# Side chains at the interface of a minibinder and a DUF493 protein

A tyrosine stood at the centre of the binding site, on a strand of the target, a DUF493 domain-containing protein from Bacteriovoracales. Around it lay a lysine-rich loop, neighbouring strands and the target's C-terminal loop. Variants of a 74-residue helical minibinder were ranked against this surface, each compared with the baseline, the best design up to that point. All structures and changes in binding described here were computed, and none was measured.

Target sequence: MISELEKFKALLDDQYTWPAPYLFKFIVPSTELKTLEGMVEGNKLSEKPSKNGKYTSVSFTSVCNSSDEVIQMYQKVSTIPGILSL

Starting binder: STPEEVLEEVLRAERRILREAGWTEPYRENLEDVKLILALMSDDEIREFARRQGLSARNGEIAIQIARERRAEQ

The predicted pose of the binder on its target:
Amino acid sequence: MISELEKFKALLDDQYTWPAPYLFKFIVPSTELKTLEGMVEGNKLSEKPSKNGKYTSVSFTSVCNSSDEVIQMYQKVSTIPGILSL
Amino acid sequence: STPEEVLEEVLRAERRILREAGWTEPYRENLEDVKLILALMSDDEIREFARRQGLSARNGEIAIQIARERRAEQ
């Protein structure tokens, strides 16, 4: 039986030839923005707050060496309260 | 589905995602928050979110229209 993680890894390996640039995008409560920034240091971030400033989208492209690196990024940031990974 | 019903469907999906990640607090409290979040997403991101979360393609397109209206305020 294939887990949802294994399915996602297979989709990534089907769509990418590693190493490859991967676009990460997250939406966080703006109160958690500094926490996210600390987890993704070394990347050039594009940040766009919602109109009332309650939420912020954060985007960056990182060259990943494998689908495992993509998954590890998602797993790392998943600890941030209220984060949505796109 | 009506725009309100689609927003409720998105809200339920967001709450499920957060609950599965271990968060028990309601970080998405109302439909206005859902509109703000959708407005930060591209059309393609909304389609992919809808697909992953089991919304119909039609309801995904309704969510896109809601996002477009919110983004187009100026």
């Amino acid at each position: 039986m294939i887990s949802e993680l294994e399915k996602f890894k297979a989709l990534l390996d089907d769509q990418y030839t590693w190493p490859a640039p991967y676009l990460f995008k997250f939406i966080v409560p703006s109160t958690e923005l500094k926490t996210l920034e600390g987890m993704v240091e070394g990347n050039k971030l594009s940040e766009k707050p919602s109109k009332n400033g309650k939420y912020t989208s954060v985007s960056f492209t990182s060259v990943c060496n494998s689908s495992d690196e993509v998954i590890q990024m998602y797993q790392k940031v998943s600890t941030i309260p209220g984060i949505l990974s796109l | 589905s009506t725009p309100e019903e689609v927003l409720e469907e998105v809200l339920r999906a967001e709450r499920r995602i957060l609950r599965e990640a271990g968060w028990t607090e309601p970080y998405r409290e109302n439909l206005e928050d859902v509109k703000l979040i959708l407005a930060l997403m591209s059309d393609d991101e909304i389609r992919e979110f809808a697909r992953r979360q089991g919304l119909s393609a039609r309801n995904g397109e309704i969510a896109i229209q809601i996002a477009r209206e919110r983004r187009a305020e100026q």

## The lysine-rich loop and the strands

Trial 1 made p.Leu36Glu in the binder's second helix, where leucine had rested against target Ser50, Asn52 and the central Tyr55. The variant was predicted to bind more tightly and became the baseline. Glutamate kept those neighbours and added hydrogen bonds to Ser50, Asn52 and the backbone of Lys51 and Asn52. This loop probably suited a side chain able to accept hydrogen bonds.

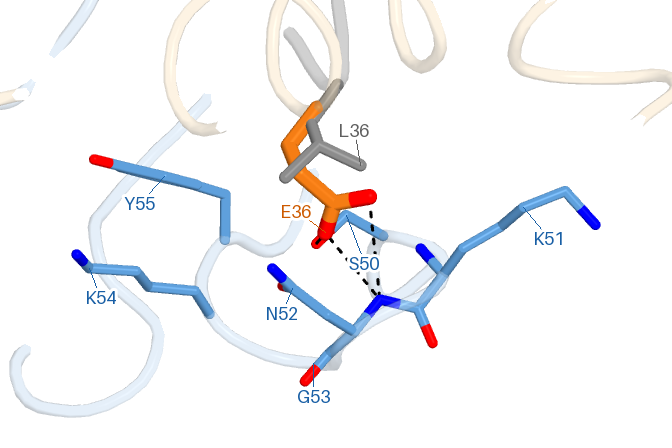
The p.Leu36Glu site, with the old side chain gray, the new one orange, and target Ser50 through Tyr55 blue. The close-ups each come from a single predicted structure, whose polar contacts are dashed; the discussion ignores those that don't recur across predictions.

Trial 2 combined p.Ser42Trp + p.Glu45Trp. Binder Ser42, in a loop, had only grazed target Lys25, while Glu45, in the third helix, formed a salt bridge with it. The calculation strongly disfavored the pair. Both tryptophans touched Lys25, with Trp42 also reaching target Leu23 and Trp45 target Leu86, but the salt bridge was gone. Lost charge pairing or added bulk could have been responsible.

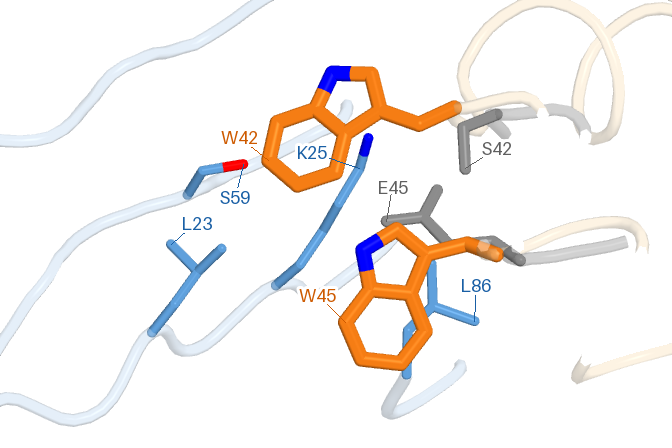
The p.Ser42Trp + p.Glu45Trp pair beside target Leu23, Lys25, Ser59 and Leu86.

Trial 3 changed the salt-bridge partner of target Lys25 alone, with p.Glu45Val. Predicted binding was weaker. Valine touched target Leu86 instead, and the backbone hydrogen bond from binder Leu40 to Lys25 also disappeared. A nonpolar contact apparently could not replace an acid beside this lysine.

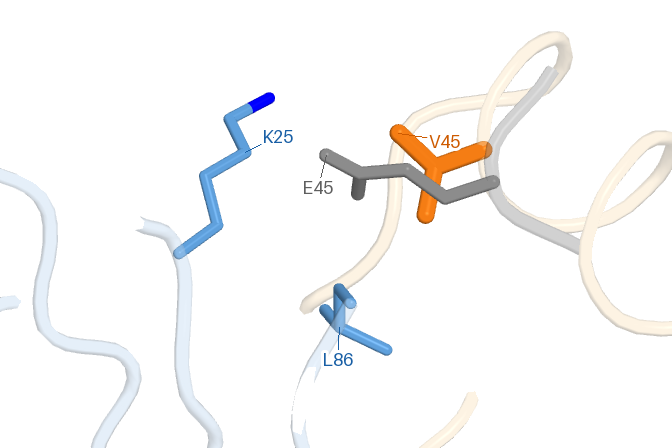
Mutation p.Glu45Val with target Lys25 and Leu86.

In trial 4, p.Glu36Gln removed the charge from the binder glutamate bonded to target Ser50, Lys51 and Asn52. The mutation was predicted to be harmful. Glutamine kept the bonds to Ser50 and the loop backbone, but lost the side-chain bond to Asn52 and the packing against Lys51. Those losses may have mattered on this baseline.

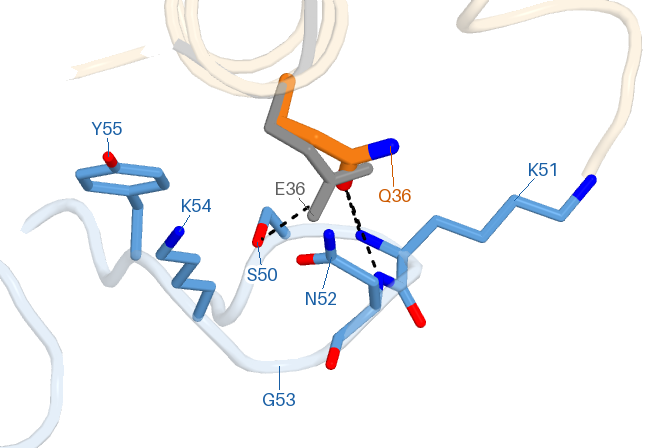
Mutation p.Glu36Gln against target Ser50 through Tyr55.

Trial 5 introduced p.Leu40Lys in the second helix. Leucine had nestled among target Ile27, Lys48, Ser50, Tyr55, Thr56 and Ser57. The variant was predicted to bind far more weakly. It could not be placed reliably on the target, so its contacts were unknown. Burying a positive charge near Lys48 was a plausible cost.

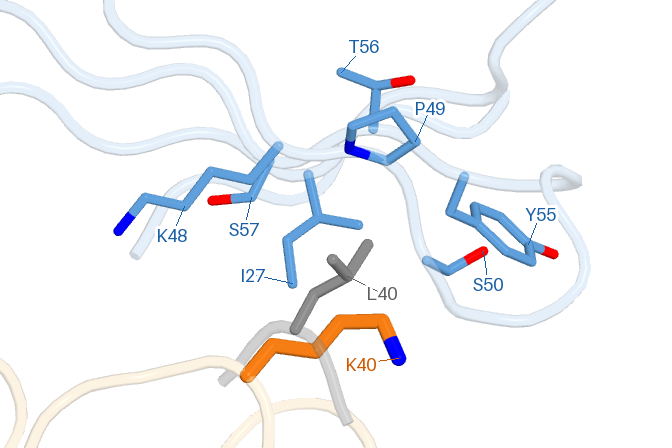
The p.Leu40Lys site with target residues including Ile27, Lys48, Tyr55 and Ser57.

## Along the target's C-terminal loop

Trial 6 tested p.Trp23His in a binder loop, where tryptophan had leaned on target Ile80 and Pro81. The calculation favored it, and it was carried forward. Histidine stayed against Pro81 and hydrogen-bonded to the backbone of target Ser78, while binder Glu29 gained a salt bridge with target Lys54. A polar group within reach of the backbone seemed more useful here than a large ring.

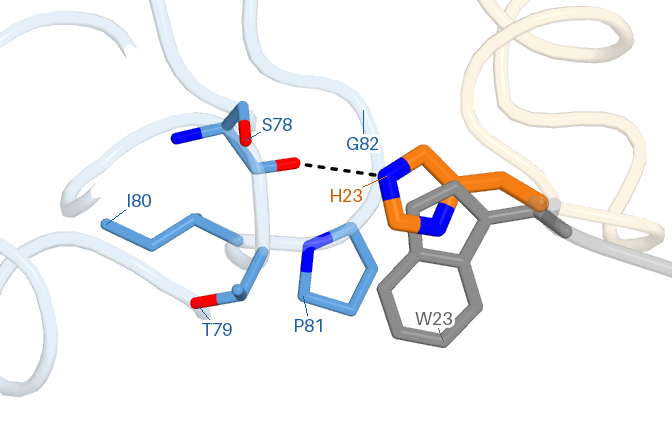
Mutation p.Trp23His beside target Ser78 through Gly82.

Trial 7 paired p.Glu14Ile + p.Arg28Val. Glu14, in the binder's first helix, had no stable contact on this baseline, whereas loop residue Arg28 touched target Tyr55 and bonded to the backbone of target Gly82. Together they were predicted to be helpful, and both entered the baseline. Ile14 packed against target Leu84, as binder Leu18 now did, while Val28 only brushed Tyr55. Binder His23 gained a bond to the target's Ile80 backbone, and binder Tyr27 reached target Pro29. Better hydrophobic cover of Leu84 may have outweighed the lost arginine bond, although neither mutation was tested alone.

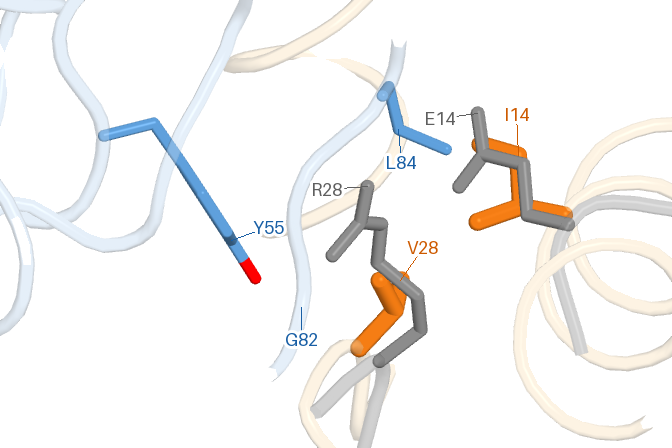
The p.Glu14Ile + p.Arg28Val pair with target Tyr55, Gly82 and Leu84.

Trial 8 placed p.Ile37Arg in the second helix, where isoleucine had contacted target Tyr55 and Leu84. Weaker binding was predicted. Arginine retained both contacts and bonded to the target's Gly82 backbone, but binder Leu18 left Leu84, binder Glu29 lost its salt bridge, and binder Asp33 lost its hydrogen bond to Tyr55. The longer side chain probably disturbed its neighbours.

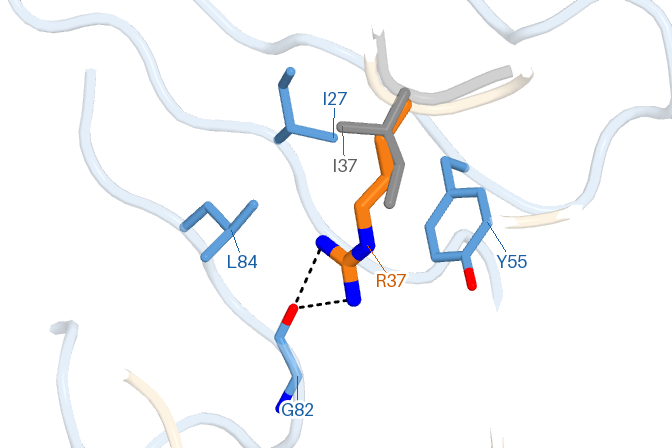
Mutation p.Ile37Arg among target Ile27, Tyr55, Gly82 and Leu84.

In trial 9, p.His23Arg replaced the histidine that touched target Pro81 and bonded to the backbone of Ser78 and Ile80. Predicted binding was about the same, so histidine stayed. Arginine also touched Pro81 and bonded to the backbone at target Thr79, suggesting that either donor could serve this stretch.

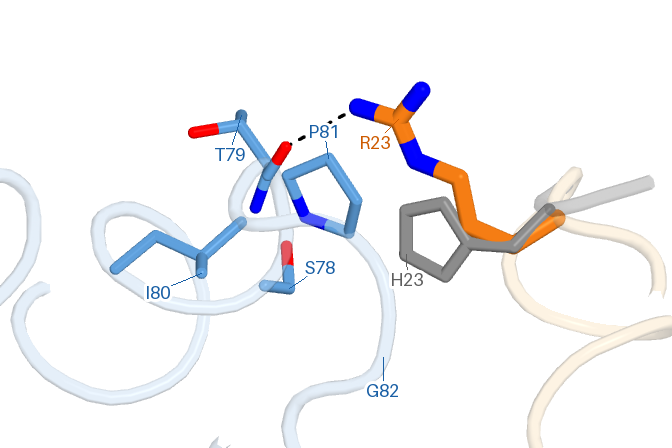
Mutation p.His23Arg beside target Ser78 through Gly82.

## Around the central tyrosine

Trial 10 joined p.Tyr27Phe + p.Leu31His. Binder loop residue Tyr27 had lain against target Pro29, Pro81 and Gly82, its backbone bonded to Tyr55, while Leu31 in the second helix had no lasting target contact. The pair was predicted to be harmless but offered no gain and was not kept. Phenylalanine reproduced the tyrosine's contacts and His31 stayed off the target, so the hydroxyl appeared dispensable.

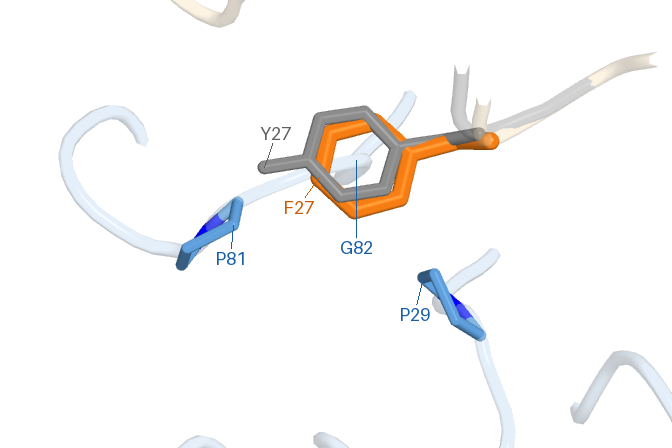
Mutation p.Tyr27Phe with target Pro29, Pro81 and Gly82.

Trial 11 made p.Asp33Ile in the second helix. Aspartate had formed a salt bridge with target Lys54 and a hydrogen bond with target Tyr55. This mutation was predicted to be very harmful. Isoleucine kept only packing against Tyr55, and other contacts vanished too, including the bridge from binder Glu29 to Lys54. The carboxylate likely anchored a polar network that a hydrocarbon could not support.

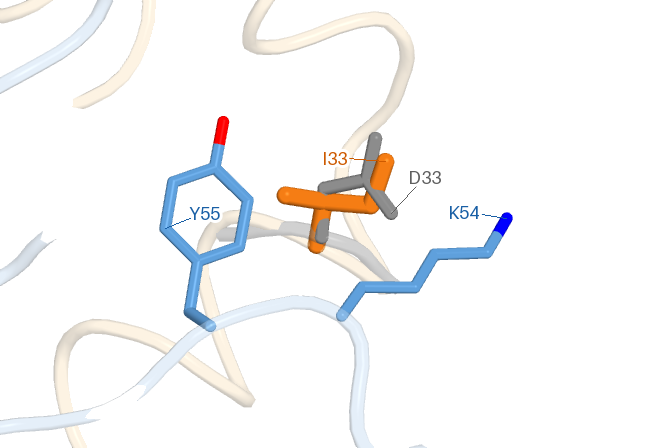
Mutation p.Asp33Ile facing target Lys54 and Tyr55.

Trial 12 used p.Ile37Tyr to exchange the isoleucine lying against target Tyr55 and Leu84. It was disfavored by the calculation. Tyrosine additionally reached target Ile27, but binder Ile14 and Leu18 both lost Leu84, and His23 lost its bond to target Ser78. Like arginine, the larger residue seemed to gain contact at the expense of others.

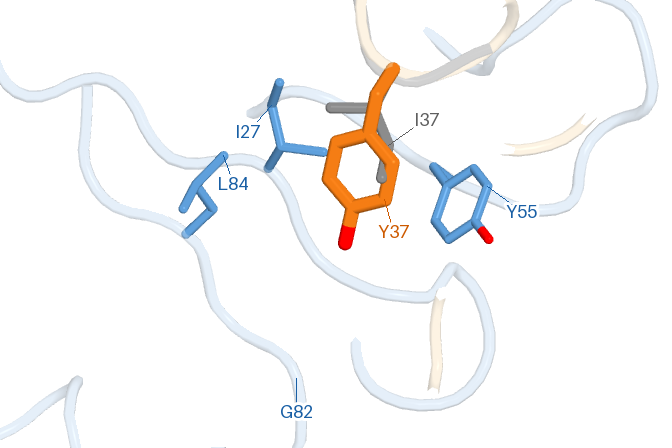
Mutation p.Ile37Tyr among target Ile27, Tyr55, Gly82 and Leu84.

Trial 13 combined p.Leu40Arg + p.Glu45Phe. Leu40 had occupied the patch around target Ile27 and Tyr55, while Glu45 paired with target Lys25 and touched Leu86. Binding was predicted to be much weaker, and no dependable arrangement of the complex emerged. The result echoed the earlier single mutations at both positions, but the blame could not be divided.

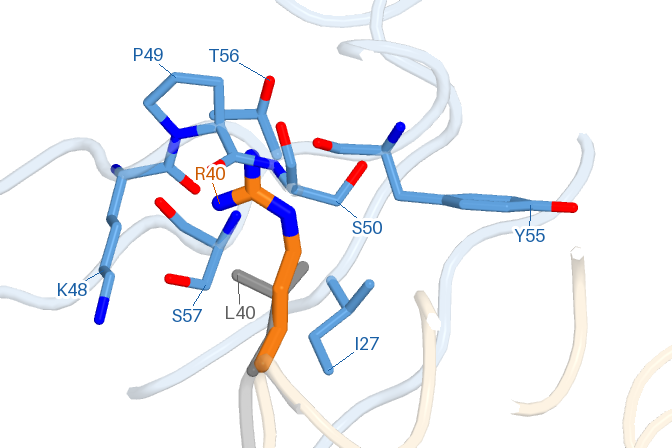
Mutation p.Leu40Arg, with the variant laid onto the earlier design's pose, near target residues including Ile27, Lys48 and Tyr55.

Trial 14 brought together p.Tyr27Arg + p.Ile37Tyr, replacing the ring against target Pro29, Pro81 and Gly82 and the isoleucine against Tyr55 and Leu84. The variant was predicted to bind more weakly. Arg27 preserved the old contacts and added a salt bridge with target Glu32, and Tyr37 reached target Ile27 and bonded to the Gly82 backbone. Yet binder Ile14 and Leu18 again left Leu84. Given trial 12, Tyr37 could have accounted for the decline.

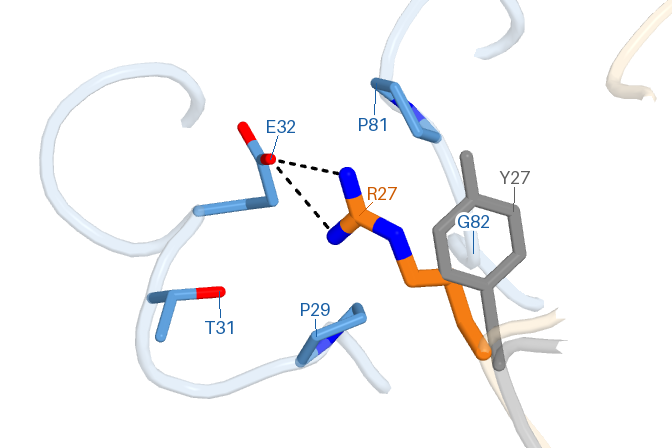
Mutation p.Tyr27Arg with target Pro29, Thr31, Glu32, Pro81 and Gly82.

## The fourth helix and the flanking loops

Trial 15 made p.Ala72Arg in the binder's fourth helix, where alanine had no regular partner on the target. The calculation was indifferent, and the baseline stood. Arginine found no partner either, which probably explained the result, although binder His23 lost its bond to target Ser78.

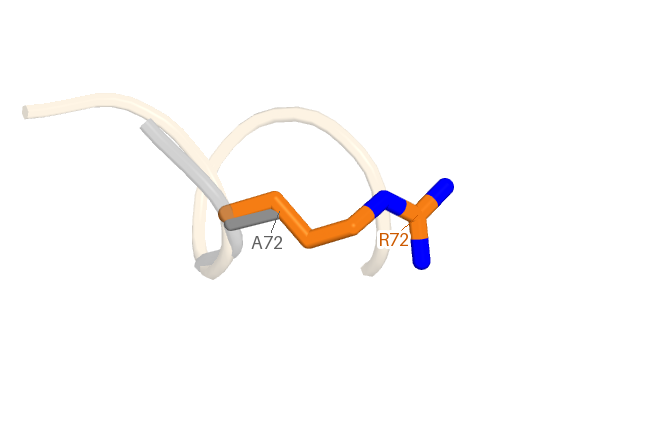
The p.Ala72Arg site, with no target residue close enough to be drawn.

Trial 16 applied p.Tyr27Phe alone to the ring resting on target Pro29, Pro81 and Gly82. It was predicted to be harmless, with no advantage, and tyrosine remained. The packing and the backbone bond to target Tyr55 persisted, though binder His23 lost its bond to target Ile80. Again the hydroxyl seemed to contribute little.

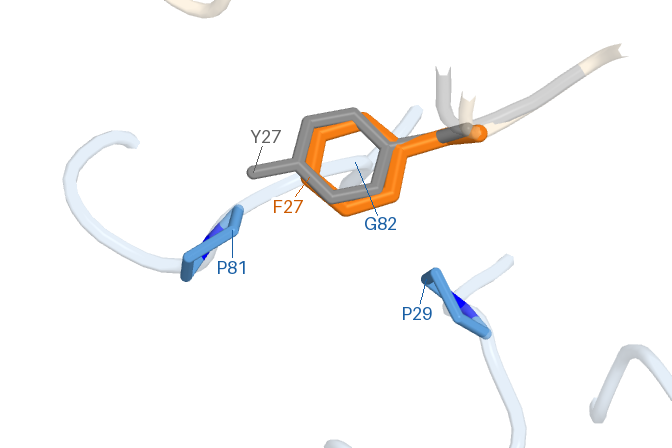
The p.Tyr27Phe site beside target Pro29, Pro81 and Gly82.

Trial 17 repeated p.Glu36Gln on the newer baseline, where glutamate bonded to target Ser50 and the backbone of Lys51 and Asn52. Predicted binding was essentially unchanged, and glutamate was retained. Glutamine preserved those hydrogen bonds. Unlike in trial 4, the baseline already lacked the side-chain bond to Asn52, so there may have been less to lose.

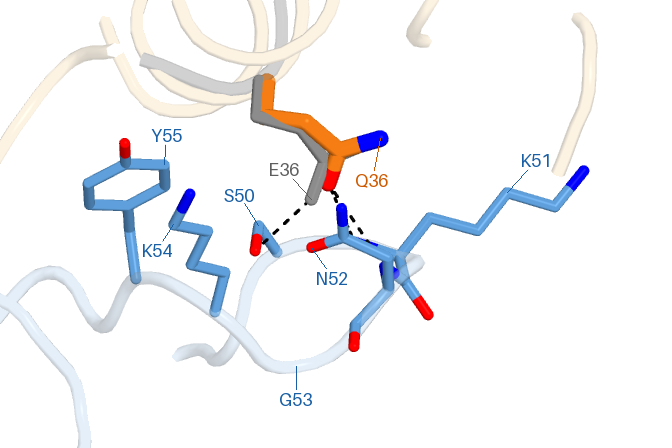
The p.Glu36Gln site with target Ser50 through Tyr55.

## The whole interface

The best-ranked design carried p.Glu14Ile + p.Trp23His + p.Arg28Val + p.Leu36Glu. It was predicted to bind far more tightly than the start, with a confidently modelled interface.

Final binder: STPEEVLEEVLRAIRRILREAGHTEPYVENLEDVKEILALMSDDEIREFARRQGLSARNGEIAIQIARERRAEQ

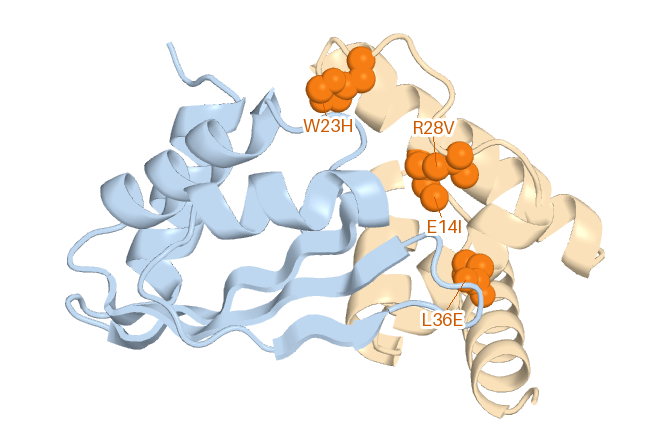
The final complex, with the target pale blue, the binder pale orange, and side chains that differ from the start as orange spheres.

The predictions favored a hydrophobic centre of modest-sized side chains: binder Leu40 against the target's strands and Ile37 against target Tyr55 and Leu84. Binder Leu18 and Ile14 also covered Leu84, though Ile14 was assessed only together with Val28. Around this centre, the calculation preferred acids at binder positions 33 and 45, facing target Lys54 and Lys25, respectively. It also favored a hydrogen-bond acceptor at 36, most consistently glutamate, and histidine or arginine at 23 to meet the target's backbone. Tyrosine and phenylalanine served about equally at 27.

The changes to avoid, on these predictions, were a positive charge at 40, nonpolar replacements for the acids at 33 and 45, and larger side chains at 37, whose added contacts came with losses elsewhere.